Mutational analysis of a minibinder against a clostridial HIT domain protein

The target was a HIT (histidine triad) domain-containing protein from Clostridia, possibly represented here by a single domain.

Target sequence: MDCIFCKIANGEIPSSKVYEDDKILAFNDLNPVAPYHILVIPKKHYASILDVPAEEMGIIADIHNAINTIAKEKGFDKTGFRIINNCGEDGGQEVKHIHYHVLAGKKLPNYEAEEK

Starting minibinder, 94 residues: SSDDEFYINRMLDLATGAGLFEIAIKIFIKEKDKELYKELKDKIKQLKKIIKKAKKALKKKDPKEYKKLYKKALRILKKIERELKKFEKKIKNQ

Structure prediction before any mutation:
Amino acid sequence: MDCIFCKIANGEIPSSKVYEDDKILAFNDLNPVAPYHILVIPKKHYASILDVPAEEMGIIADIHNAINTIAKEKGFDKTGFRIINNCGEDGGQEVKHIHYHVLAGKKLPNYEAEEK
Amino acid sequence: SSDDEFYINRMLDLATGAGLFEIAIKIFIKEKDKELYKELKDKIKQLKKIIKKAKKALKKKDPKEYKKLYKKALRILKKIERELKKFEKKIKNQ
Repeated sequence: MDCIFCKIANGEIPSSKVYEDDKILAFNDLNPVAPYHILVIPKKHYASILDVPAEEMGIIADIHNAINTIAKEKGFDKTGFRIINNCGEDGGQEVKHIHYHVLAGKKLPNYEAEEK
Repeated sequence: SSDDEFYINRMLDLATGAGLFEIAIKIFIKEKDKELYKELKDKIKQLKKIIKKAKKALKKKDPKEYKKLYKKALRILKKIERELKKFEKKIKNQ
């Protein structure tokens, strides 16, 4: 597998780990945009959410369970956080392996819009 | 809300990608091809500068400048990714 997230999941690329189990890895983003900026990925390669077979959608629940655990451990379950999963070109997905951005630790800005 | 607000949205995956590819070229290329490493490291520096300018364009509410800078950043990121994959194929075929 030549995917950069797969290399992180199998240890070829070191990461600042926040959470790990047999299916899920979470680690700190190297260029954070918030006091907490955590990437949460399945260890198995799926290019996007659209590429997860229906019978394997449990991996998405596993991701969200990991996020809940992290939020309680770090304390931002009480203050709130934002989860962003980008899918496809229009969604702004630039790396073709499912990854969730978890942003927390400050009041997060609204999405910008050109018109209201 | 003031100049302190941080842009989260459209640059998110570009910033993430810049960090990931920076560490990947250090691990996989630096000791095997120092000239390619230096070239790609310079492109990552250029990418980071463009991302910073794009964030500034958003703060100034200049969508034309933002779109121009975003497209440029994306081209550079994609080129770095292609060079990394090309190098990895080359090493695997030895």

The site on the target comprised an N-terminal helical patch (Ile4, Phe5, Lys7, Ile8), a strand surface including His37, Leu39, His101 and Leu103, and loops around Ile13, Asp29 to Val33, Asn86 to His99 and Pro109. The binder faced it with helices 1 and 3. All structures and binding effects were predicted by computer, and none was measured. Each step mutated the best design so far and was compared with it.

Step 1. A15E/A18G/L20K was computed to be strongly unfavorable, and no reliable complex emerged. In binder helix 1, Leu20 had rested against target Ile4 and Phe5, while the Ala15 backbone hydrogen-bonded to target Asn31. Lysine probably suited that hydrophobic patch poorly, although glycine could also have weakened the helix. The starting design was retained.

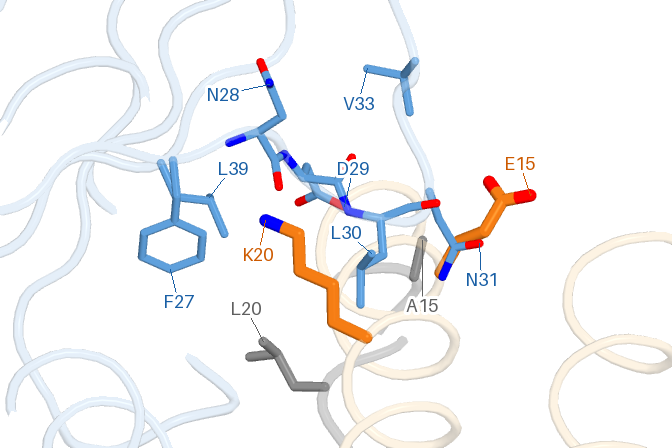
L20K and A15E overlaid on the earlier pose near target Asp29, Leu30 and Asn31, with old side chains gray, new ones orange and target residues blue. These views use one predicted model apiece and draw its polar contacts as dashes; the text counts only contacts that most of the models share.

Step 2. D3R/L12I/A15L/L84F ranked higher and became the best design so far. Binder Ile12 kept target Val33 and His101 as partners and exchanged Ile84 for His37 and Leu103. Leu15 preserved the backbone bond to target Asn31 and added packing there, while Phe84 in helix 3 reached target Lys7. Arg3 had no stable partner. Fuller nonpolar packing plausibly helped, but no mutation could be credited alone.

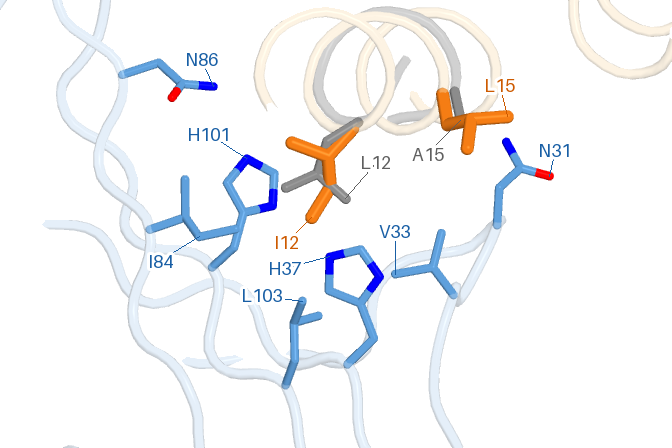
L12I and A15L with target Asn31, Val33, His37, His101 and Leu103.

Step 3. E5K/R10Q/L58D was predicted to be tolerated, ranking about level, and was not kept. Lys5 removed a like-charge approach to target Glu112 but made little contact, while Gln10 lost the arginine's contacts with target Gly92 and the Glu89 backbone. These effects may have cancelled or simply been small. Position 58, in helix 2, stayed off the interface.

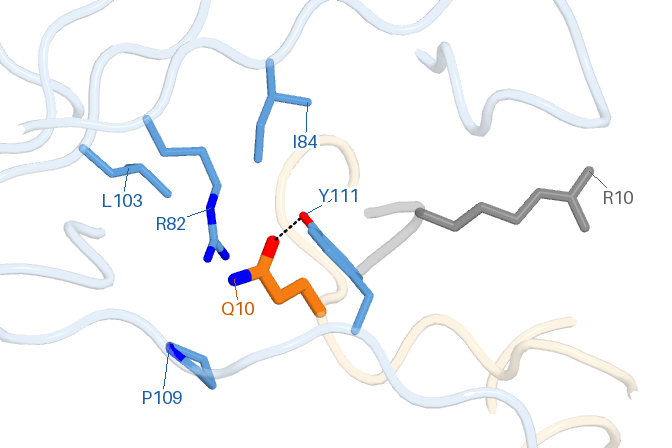
R10Q near target Arg82, Ile84 and Leu103, with the old binder overlaid on the new pose.

Step 4. D13Y/F28M/K78Y ranked far lower, lacked a credible binding mode and was discarded. Binder Asp13 had hydrogen-bonded to target Asn86, His99, His101 and the Glu94 backbone, a network that a bulky tyrosine was unlikely to reproduce. Methionine also replaced the Phe28 ring, which had covered target Lys7, Glu12 and Ile13. Lys78 had made no lasting contact.

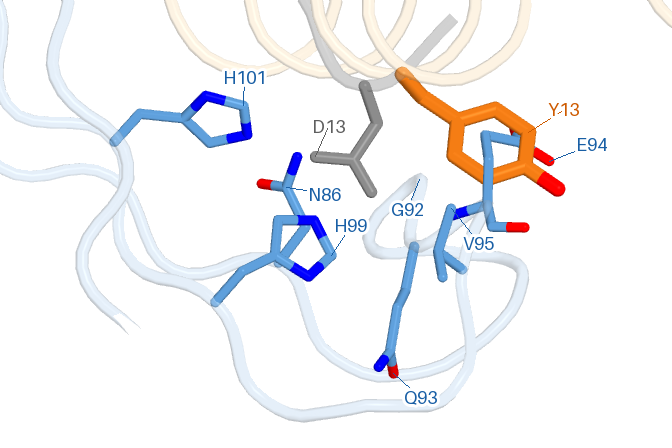
D13Y overlaid on the earlier pose beside target Asn86, Glu94, His99 and His101.

Step 5. A24E/I27F/F28Q was predicted to be severely damaging and was dropped, its placement on the target uncertain. Binder Ala24 had met target Ile4, Ile27 had met Ile13 and Pro14, and Phe28 had covered Ile13 and its neighbors. A charge, a bulkier ring and an amide together probably spoiled this largely nonpolar fit.

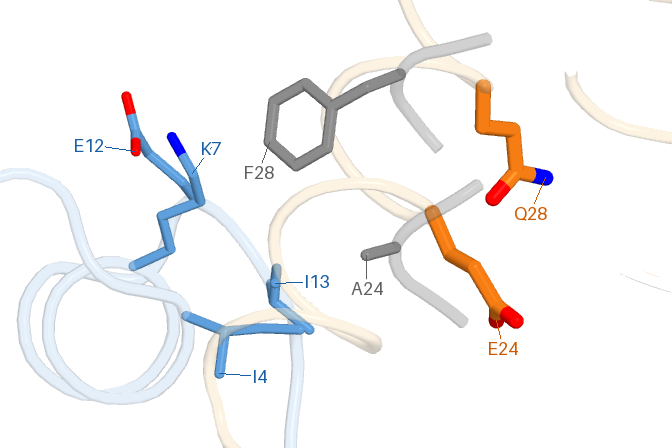
F28Q and A24E overlaid on the earlier pose near target Ile4, Lys7, Glu12 and Ile13.

Step 6. I12G/I23S/I27R/E88L was computed to be unfavorable and was not adopted. Gly12 vacated most of the space against target Val33, His37, His101 and Leu103, and Ser23 only grazed target Ile13 and Leu30. Leu88 gave up the salt bridge to target Lys7. A new hydrogen bond from Arg27 to the target Glu12 backbone apparently did not compensate.

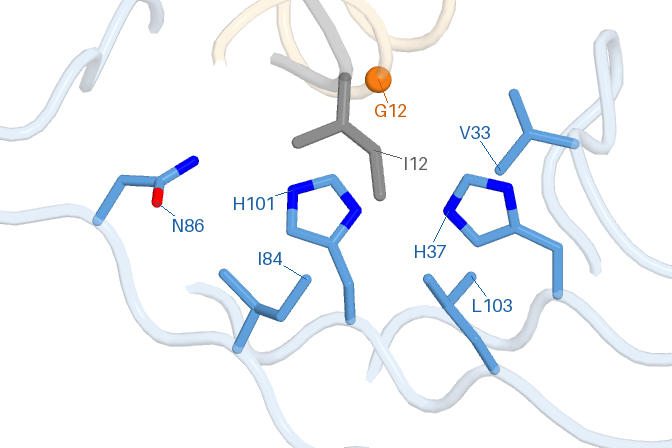
I12G with target Val33, His37, His101 and Leu103.

Step 7. G17A/G19P/K92R was predicted to be advantageous and was carried forward. Binder Pro19 settled against target Leu30 and Asn31, which glycine had only brushed, and Ala17 lightly touched target Val95. Replacing flexible glycines may also have preorganized the binder. Arg92 lost the salt bridge to target Asp2, while elsewhere binder Glu5 gained one with target Lys106.

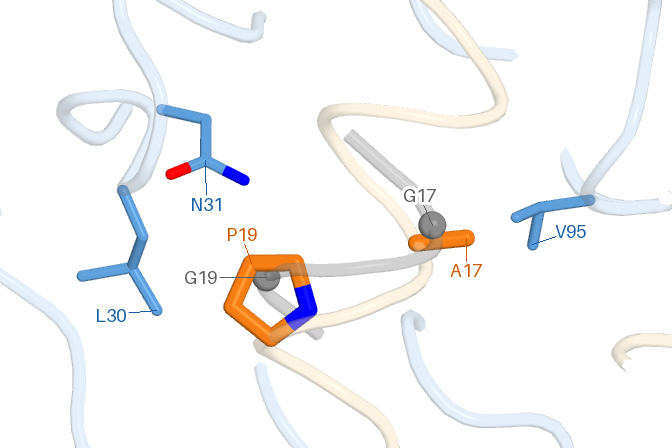
G19P and G17A with target Leu30, Asn31 and Val95.

Step 8. A17E/L74S/E88P ranked much lower, yielded no dependable complex and was rejected. Glu17 put a charge near target Val95, and Ser74 removed the leucine that had leaned on target Glu94. Proline eliminated the Glu88 salt bridge to target Lys7 and may have distorted helix 3.

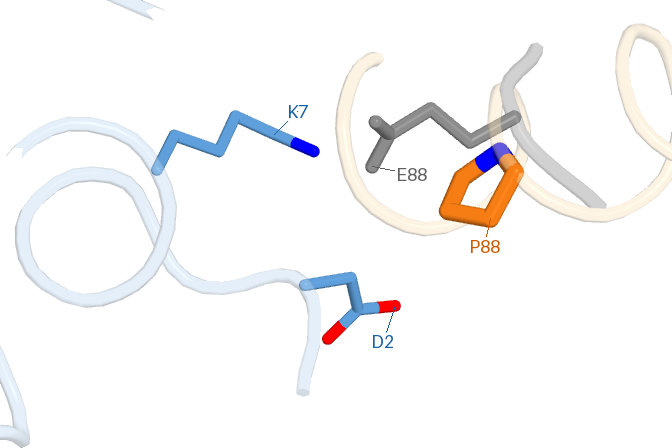
E88P overlaid on the earlier pose beside target Asp2 and Lys7.

Step 9. S2N/N9L/F21W was computed to be favorable and became the best design so far. Binder Leu9 packed against target Val33 and Pro109, nonpolar residues that asparagine had scarcely engaged. Asn2 contacted target Pro109 and hydrogen-bonded to the Asn110 backbone, while Trp21 kept the contact with target Ile4. Better anchoring of the start of helix 1 was a likely explanation.

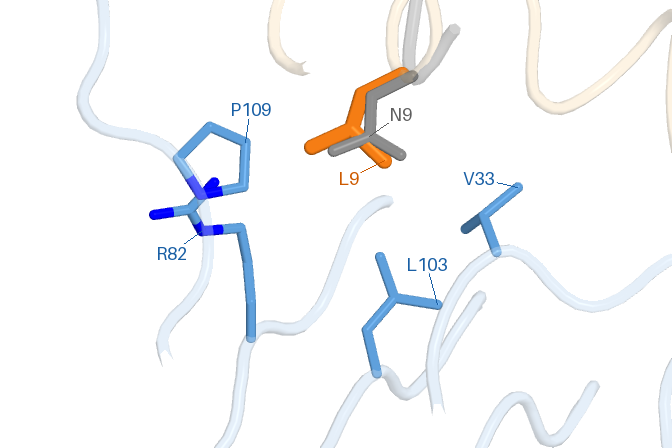
N9L with target Val33, Arg82, Leu103 and Pro109.

Step 10. T16N/F28I/E88Q ranked lower and was set aside. Binder Thr16 had combined a hydrogen bond to target Asp29 with packing against Leu39, and asparagine kept neither, perhaps because it lacked threonine's hydroxyl and methyl pairing. Ile28 no longer reached target Glu12, and Gln88 reduced the salt bridge with target Lys7 to a hydrogen bond.

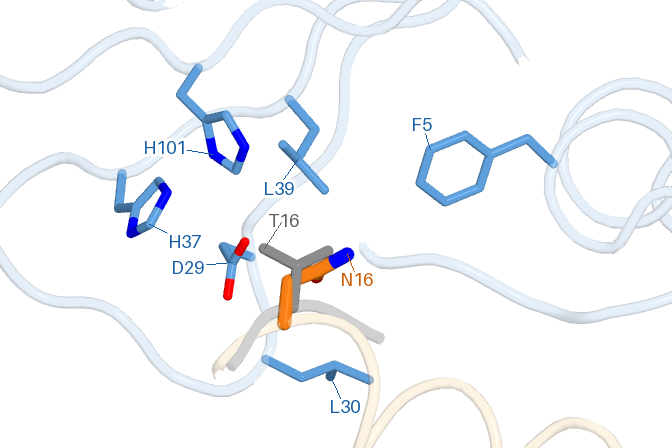
T16N with target Asp29, Leu30 and Leu39.

Step 11. F6Y/D13N/W21D was predicted to be highly damaging, gave no trustworthy docking arrangement and was not kept. Asparagine preserved the size of binder Asp13 but removed its charge and turned an acceptor into a donor, possibly mismatching the target histidines. Asp21 also placed a charge against target Ile4, and Tyr6 added a hydroxyl near target Pro109 and Tyr111, so the cause remained unresolved.

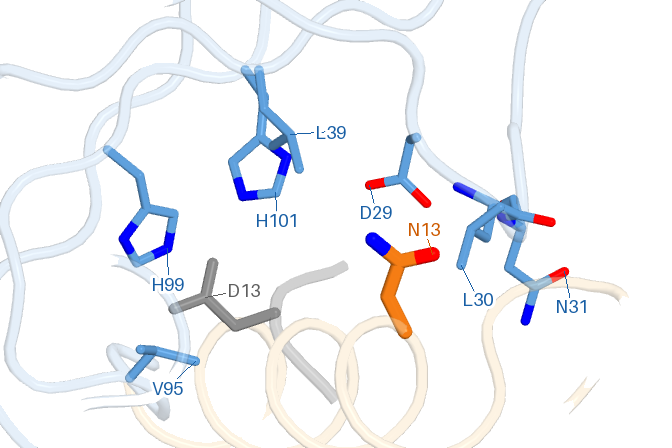
D13N overlaid on the earlier pose near target Val95, His99 and His101.

Step 12. D13A/L15V/A24G ranked far lower and was abandoned, with no convincing complex. Alanine could not supply the side-chain hydrogen bonds of binder Asp13, and every replacement there had now accompanied a large drop, though never in isolation. Val15, beside target Asn31, and Gly24, near target Ile4, were also poorer helix formers than the residues they replaced.

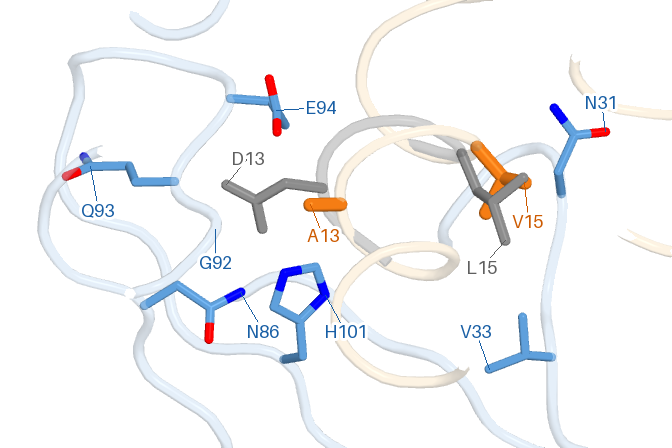
D13A and L15V with target Asn31, Asn86, Glu94 and His101.

Step 13. L20I/P63F/K85S ranked higher and was carried forward. Binder Ile20 met the same target residues as leucine had: Ile4, Phe5 and Ile8. Ser85 gained a hydrogen bond to target Asp2, and the like-charge clash between that aspartate and binder Glu88 eased. Phe63 stayed clear of the target, so any benefit from it would have been indirect.

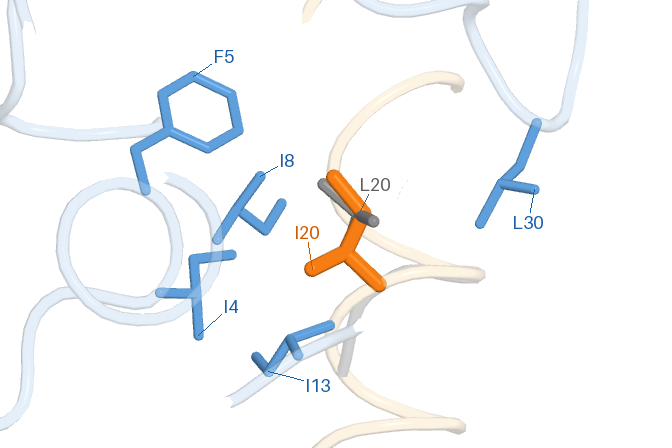
L20I with target Ile4, Phe5 and Ile8.

Step 14. L15M/W21Y/S85K was computed to be roughly neutral, leaving the best design so far unchanged. Met15 kept the backbone bond to target Asn31 and extended to Val33, and Tyr21 still covered target Ile4. Restoring Lys85 removed the hydrogen bond to target Asp2, suggesting that this bond was minor or offset by the new packing.

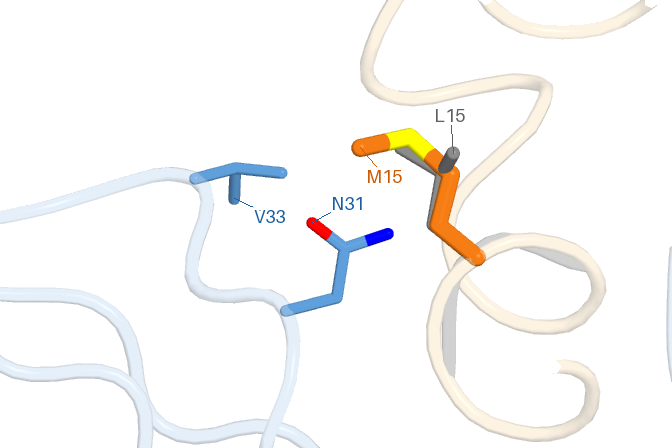
L15M with target Asn31 and Val33.

Step 15. R3L/I20E/E88P was computed to be strongly unfavorable and was discarded; the binder could not be placed reliably. Glu20 directed a charge at target Ile4, Phe5 and Ile8, echoing the lysine of step 1. Pro88 again removed the salt bridge to target Lys7 and risked bending helix 3. Arg3 had only skimmed target Glu112.

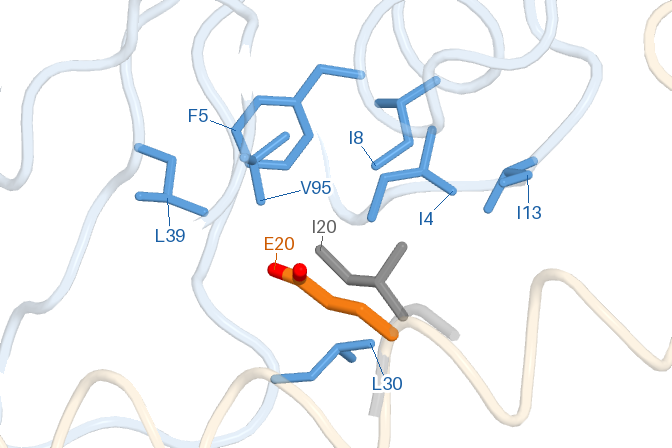
I20E overlaid on the earlier pose among target Ile4, Phe5, Ile8 and Leu30.

Step 16. N2D/W21K/F28L was predicted to be damaging and was not adopted. Binder Asp2 lost the asparagine's hydrogen bonds to target Glu112 and the Asn110 backbone, consistent with its lack of a side-chain donor. Leu28 retained target Lys7 but left Glu12 and Ile13. Lys21 still touched target Ile4, though without a broad aromatic face.

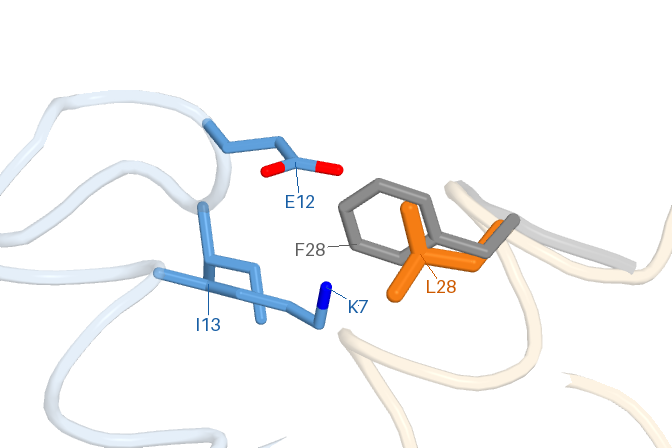
F28L with target Lys7, Glu12 and Ile13.

Step 17. R3L/W21T/D62N/L74V ranked lower and was dropped. The short Thr21 hardly reached target Ile4, and binder Leu9 lost target Val33. Val74 maintained contact with target Glu94, Leu3 remained marginal, and loop residue 62 lay outside the interface. Reduced nonpolar coverage was the most apparent explanation.

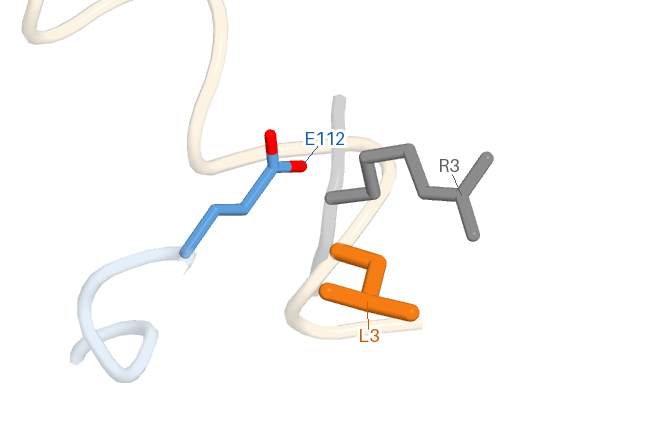
R3L beside target Glu112.

Step 18. R3L/F6Y/I8T/W21T was computed to be unfavorable and was not retained. Tyr6 met target Tyr111 as phenylalanine had, and binder position 8 stayed at the fringe of target Val33. Thr21 again left target Ile4 mostly uncovered, but because R3L also recurred, the two could not be separated.

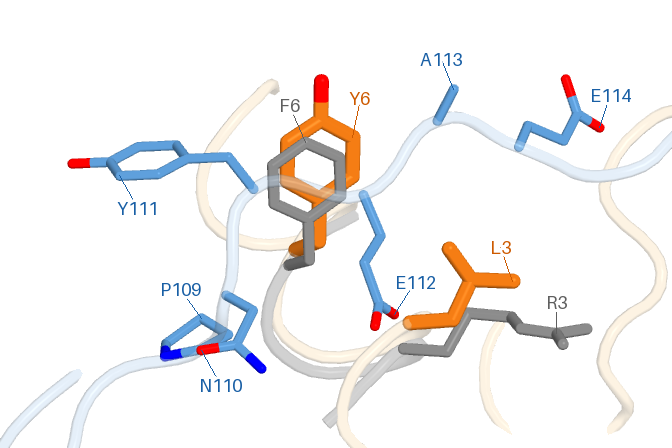
F6Y and R3L along the target segment from Pro109 to Glu114.

Step 19. R3M/W21M/F28V/E88I ranked lower and was rejected. Binder Val28 lost target Glu12 and Ile13, and Ile88 touched target Asp2 and Lys7 without a salt bridge. Met21 preserved contact with target Ile4, while Met3 remained peripheral. The smaller residue at 28 and the missing charge at 88 probably contributed.

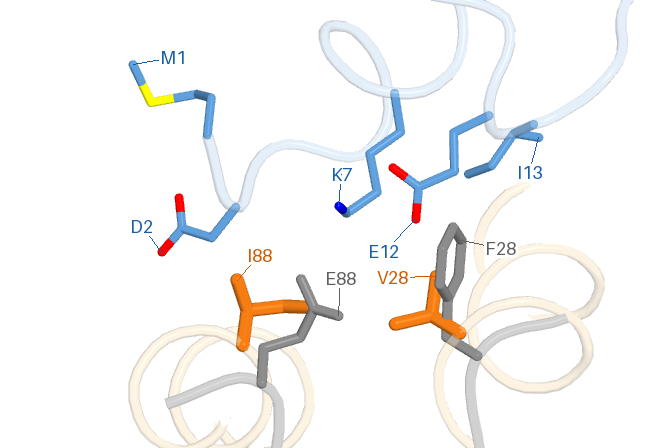
E88I and F28V with target Asp2, Lys7, Glu12 and Ile13.

The overall best design came from step 13 and combined the mutations of steps 2, 7, 9 and 13. It ranked far higher than the start, with a confidently predicted interface.

Final sequence: SNRDEFYILRMIDLLTAAPIWEIAIKIFIKEKDKELYKELKDKIKQLKKIIKKAKKALKKKDFKEYKKLYKKALRILKKIEREFSKFEKKIRNQ

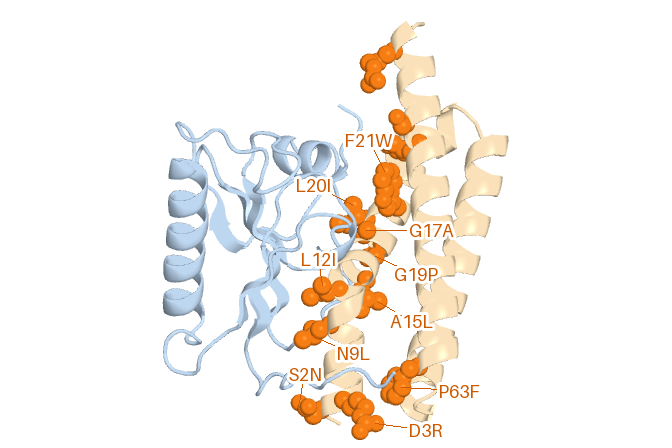
The final complex, with the target pale blue, the binder pale orange and side chains differing from the start shown as orange spheres.

Because mutations came in groups, the preferences at individual positions remained inferences. The predictions favored a polar center on binder helix 1: Asp13 bonding to target Asn86, His99, His101 and the Glu94 backbone, and Thr16 bonding to target Asp29. Around it they favored aliphatic residues, with Leu9 against target Val33 and Pro109, Ile12 against His37, His101 and Leu103, leucine or methionine at 15 beside Asn31, Pro19 against Leu30, and isoleucine or leucine at 20 against Ile4, Phe5 and Ile8. Aromatic rings were preferred at binder position 21, over target Ile4, and at 28, over target Lys7, Glu12 and Ile13. At the edges, the higher-ranking designs had a hydrogen-bond donor at position 2 for the target Asn110 backbone, and Phe84 and Glu88 facing target Lys7. The predictions argued against replacing Asp13, placing charges at 17, 20, 21 or 24, shrinking 12, 21 or 28, and removing the charge at 88, especially with proline.